# Changing an antibody against a Bacillus DUF5640 protein

The target, a DUF5640 domain-containing protein from Bacillus: MRFHKLLLASIFTLVLLAGCSSDSSKVVGEWVDQFGVMTFEFKKDGAYTLDSGYGGNEGTYEVDGKNLTLNFNDQTLKFAYNFNGDKLELKGEGDVQPIVLTKVE

The starting antibody Fv: VH: QVQLVQSGAEVKKPGSSVKVSCKASGGSFGESFFIWVRQAPGQGLEWMGRILTIILFPNYAQKFQGRVTITADKSTTTAYMELSSLRSEDTAVYYCARQEYSEALHGLKDWGQGTLVTVSS VL: DIQMTQSPSTLSASVGDRVTITCRASQSVFSNLAWYQQKPGKAPKLLIYKASSLQSGVPSRFSGSGSGTEFTLTISSLQPDDFATYYCQQNSVSSSTFGQGTKLEIK

Predicted complex (target, then binder):
């Protein structure tokens, strides 16, 4: 099974295993920001939801080794990401403070 | 130093909509909550909703859900509040306020001058 | 939404008095409570945040205390500039709510 996956990856999914697979699986789950105002859920199929009380959106996400990208409606929001211990940090463009996410188990 | 300048007073008919603007200068527009609070004549403060500009994502008080729309435009550093299906009880001064995302759940230290909206029956 | 109830609704006091205004939440808001002063025709002014933290530029005669569901604003020695209406505000992750206000009048 593991060897079978690595063999198939050598043709068209080897790049996927080089690091993106690791980060992609780390992102999967439910995360709350440091102030409790945003709850993200990143699903295995590439879907996400964001809930912040009486509001929410949903769409797709991608992780490419440098950036986590959210796509919803006709908008795209790109964040530089960093795993710092058990936290996921998302930093938007410009001179901004990062969003610090803690995983909910 | 943060300044919030709101659009001018409006007189509206019942059943119409109003859109109030809040132009911000100073501070970081892209890292802020913009909050809308109203106050009917002789009455208390009423929280309507907010938008977090990092993700352009609003939250609304349950009372206003379905009637209020809060938006922000980063290119003009302007937040907006639109209230639809106006009634005479919507006559109030509408305030915008600003809060840094890094100080979420603190208080509202930056306020606009207020916009009087009068809904005549 | 969380209900915030202030008491009293109106308070008469003299310069130099110690006054207390209370604010009760319908459920725990932890320490996520702010106090505001508002004078007629003006926007509210933040006094206290996080239940007990004094906002920069606010006189030290103002103090806040409490957590959970019960909070107090105290003015230790009332000054002429302090006659105003006072509001508490809770901040939750989904929404926020103001108390109905306390009008502080000169006796």
């Amino acid at each position: 099974m593991r060897f079978h996956k690595l063999l198939l990856a050598s043709i068209f999914t080897l790049v996927l295993l080089a690091g993106c697979s690791s980060d992609s699986s780390k992102v999967v789950g439910e995360w709350v920001d440091q102030f409790g105002v945003m709850t993200f859920e990143f699903k295995k199929d590439g879907a996400y939801t964001l809930d912040s009380g009486y509001g929410g959106n949903e769409g797709t996400y991608e992780v490419d080794g440098k950036n986590l990208t959210l796509n919803f409606n006709d908008q795209t929001l790109k964040f530089a990401y960093n795993f710092n211990g058990d936290k996921l940090e998302l930093k938007g463009e410009g001179d901004v403070q990062p969003i610090v996410l803690t995983k909910v188990e | 130093q943060v300044q919030l300048v709101q659009s001018g007073a409006e007189v509206k008919k019942p059943g119409s909509s109003v859109k109030v603007s809040c132009k911000a200068s100073g501070g970081s527009f892209g890292e802020s909550f913009f909050i809308w609070v109203r106050q009917a004549p002789g009455q208390g403060l009423e929280w309507m909703g907010r938008i977090l500009t990092i993700i352009l994502f609003p939250n609304y008080a349950q009372k206003f859900q379905g009637r209020v729309t809060i938006t922000a435009d980063k290119s003009t550093t302007t937040a907006y509040m639109e209230l639809s299906s106006l009634r005479s009880e919507d006559t109030a001064v509408y305030y915008c306020a600003r809060q840094e995302y890094s100080e979420a759940l603190h208080g509202l230290k930056d306020w606009g001058q207020g916009t009087l909206v009068t809904v005549s029956s | 939404d969380i209900q915030m109830t202030q008491s009293p609704s109106t308070l008469s006091a003299s310069v130099g008095d110690r006054v207390t205004i209370t604010c009760r939440a319908s459920q725990s808001v932890f320490s996520n409570l702010a106090w505001y002063q508002q004078k007629p025709g003006k926007a509210p002014k933040l006094l206290i945040y996080k239940a007990s933290s004094l906002q920069s530029g606010v006189p030290s005669r103002f103090s806040g205390s409490g957590s959970g569901t019960e909070f107090t604003l105290t003015i230790s020695s009332l000054q002429p500039d302090d006659f105003a209406t006072y509001y508490c505000q809770q901040n939750s992750v989904s929404s926020s709510t103001f108390g109905q206000g306390t009008k502080l009048e000169i006796k």

The site combines hydrophobic target strand residues, including M38, L50, F79 and I99, with loops around F35 and Y54. Heavy-chain CDR-H2 lies across the strands, CDR-H3 meets target F35, and light-chain CDR-L3 reaches target Y54. Numbering is sequential along each chain.

Every structure and binding verdict here comes from computation, not measurement. Each candidate is compared with the parent sequence, the best design so far, and its changes carry forward only if it does better.

## Heavy-chain F33→Y/N59→T, light-chain V93→H/S95→I

Q: Heavy-chain F33 touches target V37, and heavy-chain N59 hydrogen-bonds to target S52. Light-chain V93 and S95 meet target G36 and Y54. What if all four change?

A: Predicted binding is reduced. No reliable pose emerges to show which change is responsible.

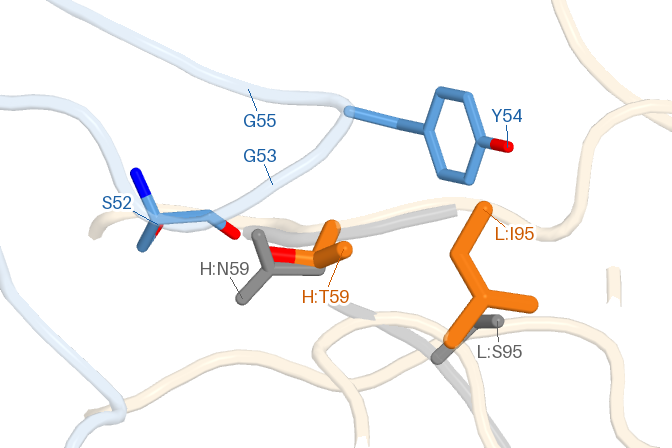
Heavy-chain N59→T and light-chain S95→I overlaid on the parent pose near target S52 and Y54, with old side chains gray, new ones orange and target residues blue. Dashes in these pictures mark polar contacts in a single prediction; a bond that most other predictions lack is treated as absent in the text.

## Heavy-chain I55→L/L56→N

Q: Heavy-chain I55 rests on target M38, L50 and L77, while its neighbor L56 grazes target Q75. How do leucine and asparagine compare?

A: The candidate is predicted to bind worse. The pose shifts, and the new leucine trades target L50 for F79 and I99, suggesting that shape matters alongside hydrophobicity.

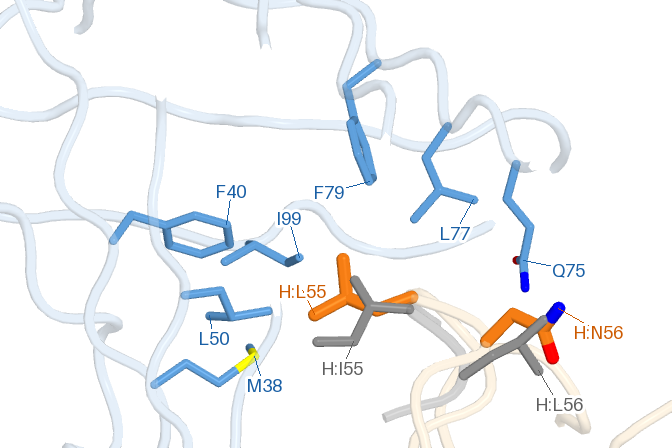
Heavy-chain I55→L/L56→N near target M38, L50 and Q75.

## Heavy-chain T53→S/Y101→K

Q: Heavy-chain T53 has no lasting contact, but Y101 hydrogen-bonds to target D33 and lies against F35, M38 and I99. What do serine and lysine do?

A: Predicted binding is greatly reduced, with no dependable pose. Lysine's charge probably suits those hydrophobic neighbors poorly.

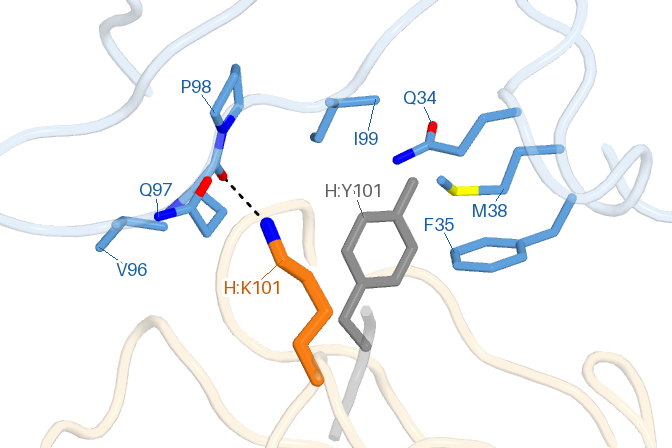
Heavy-chain Y101→K near target F35, M38 and I99.

## Heavy-chain Y101→S/A104→K

Q: Both original residues lean on target F35. What if the tyrosine shrinks and the alanine becomes lysine?

A: A much weaker binder is expected. Its placement is uncertain, but serine likely cannot fill the ring's space.

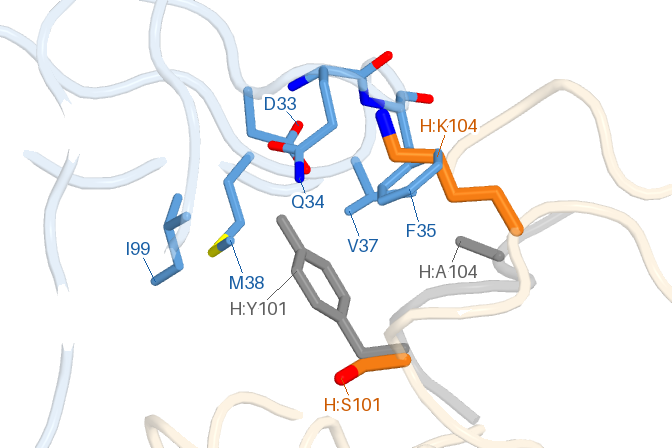
Heavy-chain Y101→S/A104→K overlaid on the parent pose near target D33 and F35.

## Heavy-chain F57→S/Y101→L

Q: Heavy-chain F57 lines target S52, G55, G56 and N57, while heavy-chain Y101 bonds to target D33. How do serine and leucine fare?

A: They are predicted to bind worse, without a clear pose. Removing two rings plausibly costs contact surface.

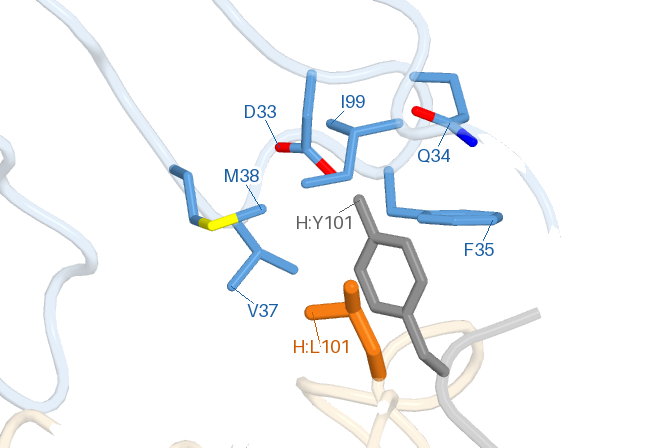
Heavy-chain Y101→L near target D33, F35 and M38.

## Heavy-chain Y101→L, light-chain S94→K

Q: What if that same leucine comes with lysine replacing light-chain S94, which touches target G53 and Y54?

A: Predicted binding is again reduced, and the pose is unresolved. Leucine cannot hydrogen-bond to target D33, which may contribute.

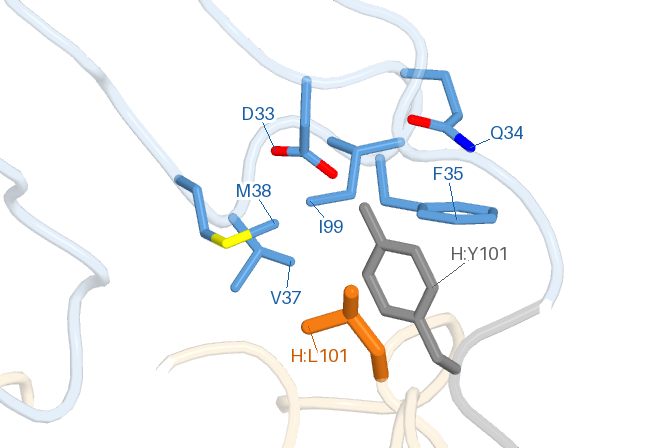
Heavy-chain Y101→L beside target D33, F35 and I99.

## Heavy-chain P58→T/Y101→K/A104→V, light-chain S53→T

Q: Heavy-chain P58 brushes target G55, heavy-chain Y101 and A104 contact target F35, and light-chain S53 has no stable partner. What follows from changing them together?

A: The candidate is predicted to bind far worse. No trustworthy pose explains it, though the lysine is again a suspect.

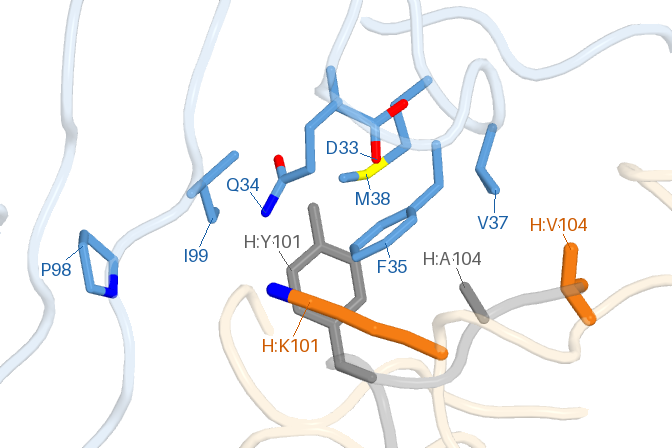
Heavy-chain Y101→K/A104→V near target D33, F35 and V37.

## Heavy-chain F33→Y/I54→L/F57→H/Y101→N

Q: These positions touch, in order, target V37, the F79 and I99 pair, the G55 loop, and the D33 region. How does the combination do?

A: Predicted binding is sharply reduced, leaving no credible pose. Asparagine can hydrogen-bond but probably lacks tyrosine's reach and surface.

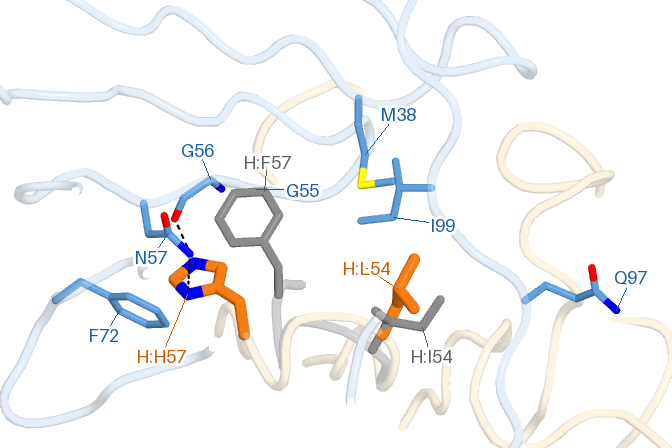
Heavy-chain I54→L/F57→H near target N57, F72 and I99.

## Heavy-chain N59→I/Y101→Q

Q: The original residues hydrogen-bond to target S52 and D33, respectively. What happens with isoleucine and glutamine?

A: This is expected to be a weaker binder. Both links may suffer, but the pose is too uncertain to tell.

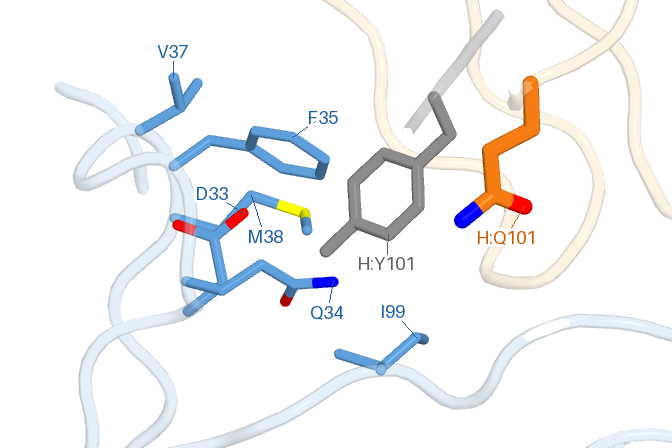
Heavy-chain Y101→Q near target D33 and F35.

## Heavy-chain E103→R/A104→V

Q: Heavy-chain E103 makes no consistent contact, and A104 sits against target F35. What comes of reversing the charge and enlarging the alanine?

A: Predicted binding is reduced. Without a settled pose, crowding and altered loop charge both remain possible causes.

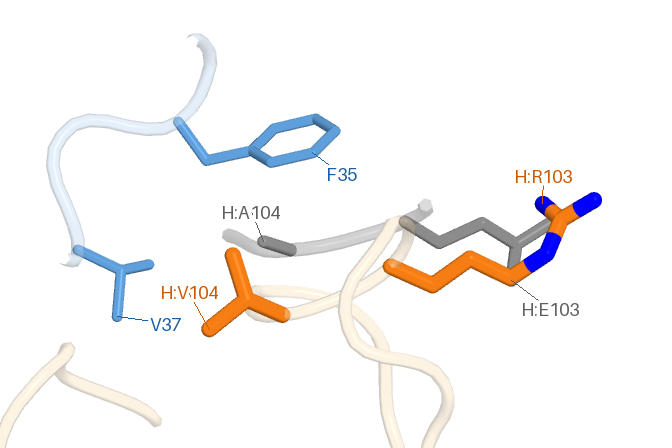
Heavy-chain E103→R/A104→V near target F35 and V37.

## Heavy-chain I55→F/F57→L/Y101→A/L105→D

Q: Heavy-chain I55 covers target L50, and heavy-chain F57 follows the target's G55 loop. Heavy-chain Y101 presses on target F35, which heavy-chain L105 only skims. What if all four are replaced?

A: The candidate is predicted to bind much worse and cannot be placed reliably. Losing the tyrosine ring could mask the other changes' effects.

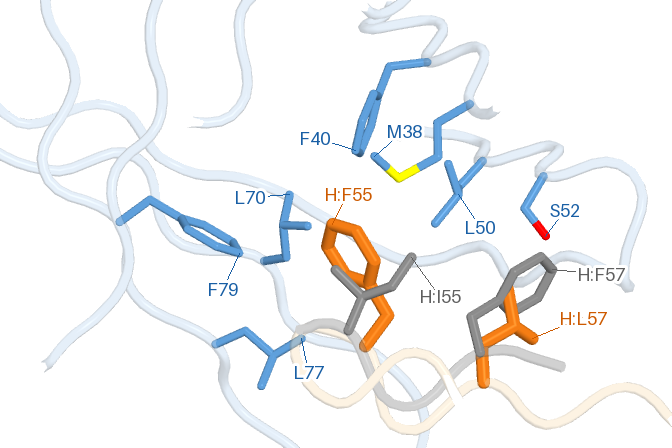
Heavy-chain I55→F/F57→L near target F40, L50 and F79.

## Heavy-chain I55→F/F57→H

Q: Heavy-chain I55 contacts target M38, L50 and L77, and heavy-chain F57 the target's glycine-rich loop. What do phenylalanine and histidine do without other changes?

A: Predicted binding is greatly improved, and this becomes the parent sequence. The phenylalanine reaches target M38, F40, L50, L70, F79, L90 and I99. The histidine hydrogen-bonds to target Y48 and touches L50, N57 and F72.

The larger ring seems to fill a hydrophobic hollow, while the polar ring suits its rim. Neither change is tested alone, and each appears earlier in a much weaker candidate lacking heavy-chain Y101, by prediction. A poor combination can therefore hide useful changes.

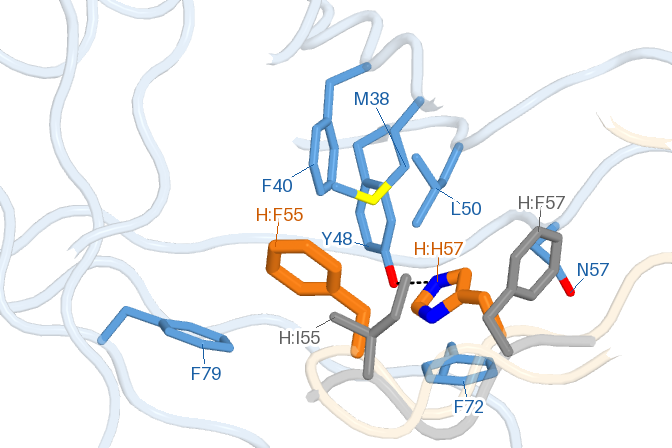
Heavy-chain I55→F/F57→H among target F40, Y48, L50 and F72.

## Heavy-chain G30→S, light-chain V93→R

Q: Neither position holds a persistent contact in the new parent sequence. Do serine and arginine matter?

A: The candidate is predicted to bind better, so both carry forward. Serine grazes target V96, arginine brushes target G36 and V37, and heavy-chain N59 gains contact with target D51. These modest contacts do not clearly explain the gain.

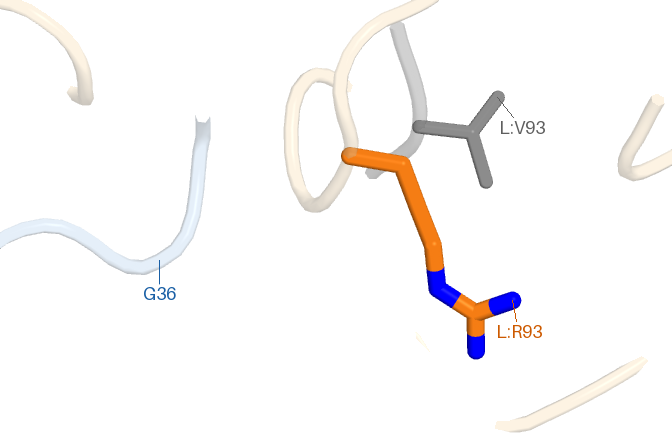
Light-chain V93→R beside target G36.

## Heavy-chain R50→N/L52→M/L105→F, light-chain R93→P

Q: Heavy-chain R50 forms a salt bridge with target D51 and a hydrogen bond to target V37's backbone. Heavy-chain L52 and L105 touch target M38 and F35, and light-chain R93 skims target G36 and V37. What does replacing them do?

A: A far weaker binder is expected. The asparagine loses both polar links, the pose moves, and heavy-chain H57 loses its bond to target Y48. Methionine keeps target M38, phenylalanine only grazes target F35 and V37, and proline meets V37. Heavy-chain R50 may anchor the pose.

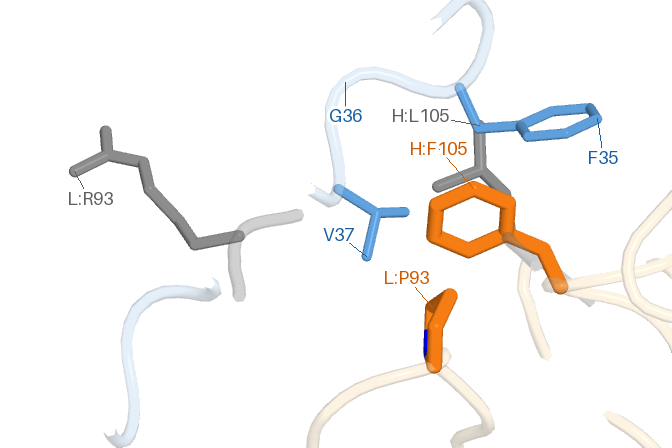
Heavy-chain L105→F and light-chain R93→P near target F35, G36 and V37.

## Heavy-chain S102→T, light-chain L33→F/S92→Y/S94→V

Q: Heavy-chain S102 and light-chain S92 lightly touch target F35 and G36. Light-chain L33 has no regular contact, while S94 meets target D51. How do bulkier residues fare?

A: Predicted binding is improved, and all four join the parent sequence. Valine contacts target Y54 as well as D51, while the other three add no direct contacts. Its methyl groups may suit the aromatic ring, though its contribution is not isolated.

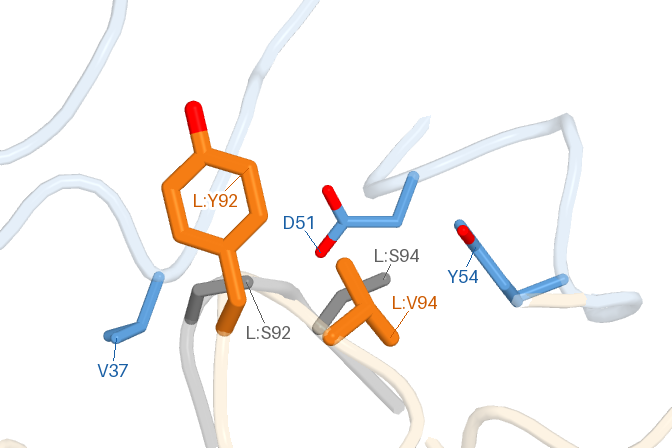
Light-chain S92→Y/S94→V near target V37, D51 and Y54.

## Heavy-chain A104→P, light-chain S53→I

Q: Heavy-chain A104 now rests against target F35 and V37, and light-chain S53 remains unengaged. What about proline and isoleucine?

A: This candidate is predicted to bind far worse. Proline keeps only target F35, isoleucine finds no partner, and the salt bridge from heavy-chain R50 to target D51 disappears. Proline's constrained backbone may distort CDR-H3.

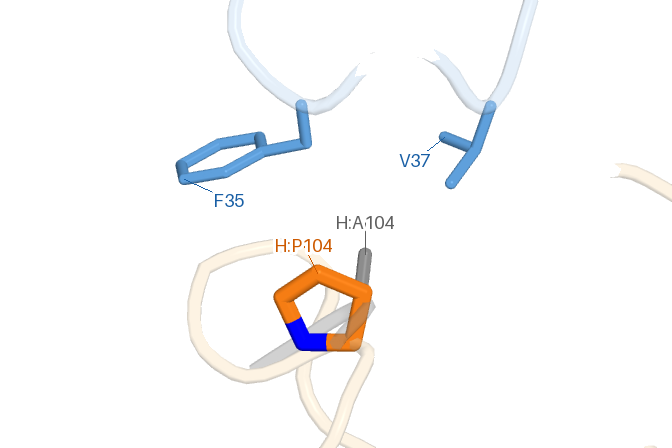
Heavy-chain A104→P beside target F35 and V37.

## The resulting design

The best design overall: VH: QVQLVQSGAEVKKPGSSVKVSCKASGGSFSESFFIWVRQAPGQGLEWMGRILTIFLHPNYAQKFQGRVTITADKSTTTAYMELSSLRSEDTAVYYCARQEYTEALHGLKDWGQGTLVTVSS VL: DIQMTQSPSTLSASVGDRVTITCRASQSVFSNFAWYQQKPGKAPKLLIYKASSLQSGVPSRFSGSGSGTEFTLTISSLQPDDFATYYCQQNYRVSSTFGQGTKLEIK

It carries heavy-chain G30→S/I55→F/F57→H/S102→T and light-chain L33→F/S92→Y/V93→R/S94→V. It is predicted to bind far better than the start, with a confidently modelled interface.

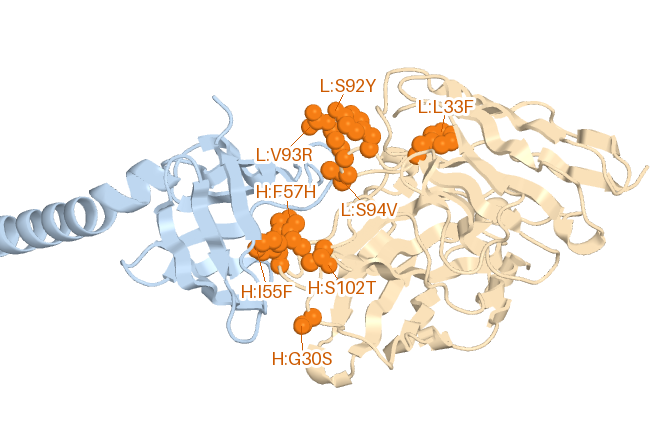
The final complex, with the target pale blue, the antibody pale orange and changed side chains as orange spheres.

## What this target wants

The predictions favor a large aromatic at heavy-chain 55 against the target's hydrophobic strands, paired with a hydrogen-bonding ring at heavy-chain 57 for target Y48. They also favor keeping heavy-chain R50 for target D51, heavy-chain Y101 for target D33 and F35, and a small alanine at heavy-chain 104. Valine at light-chain 94 may help beside target Y54.

Because the changes come in groups, these assignments are inferences. The most consistent warning is against replacing heavy-chain Y101 with a nonaromatic residue, since every such candidate is predicted to bind worse. The predictions also discourage bulk or proline at heavy-chain 104 and giving up the heavy-chain R50 salt bridge.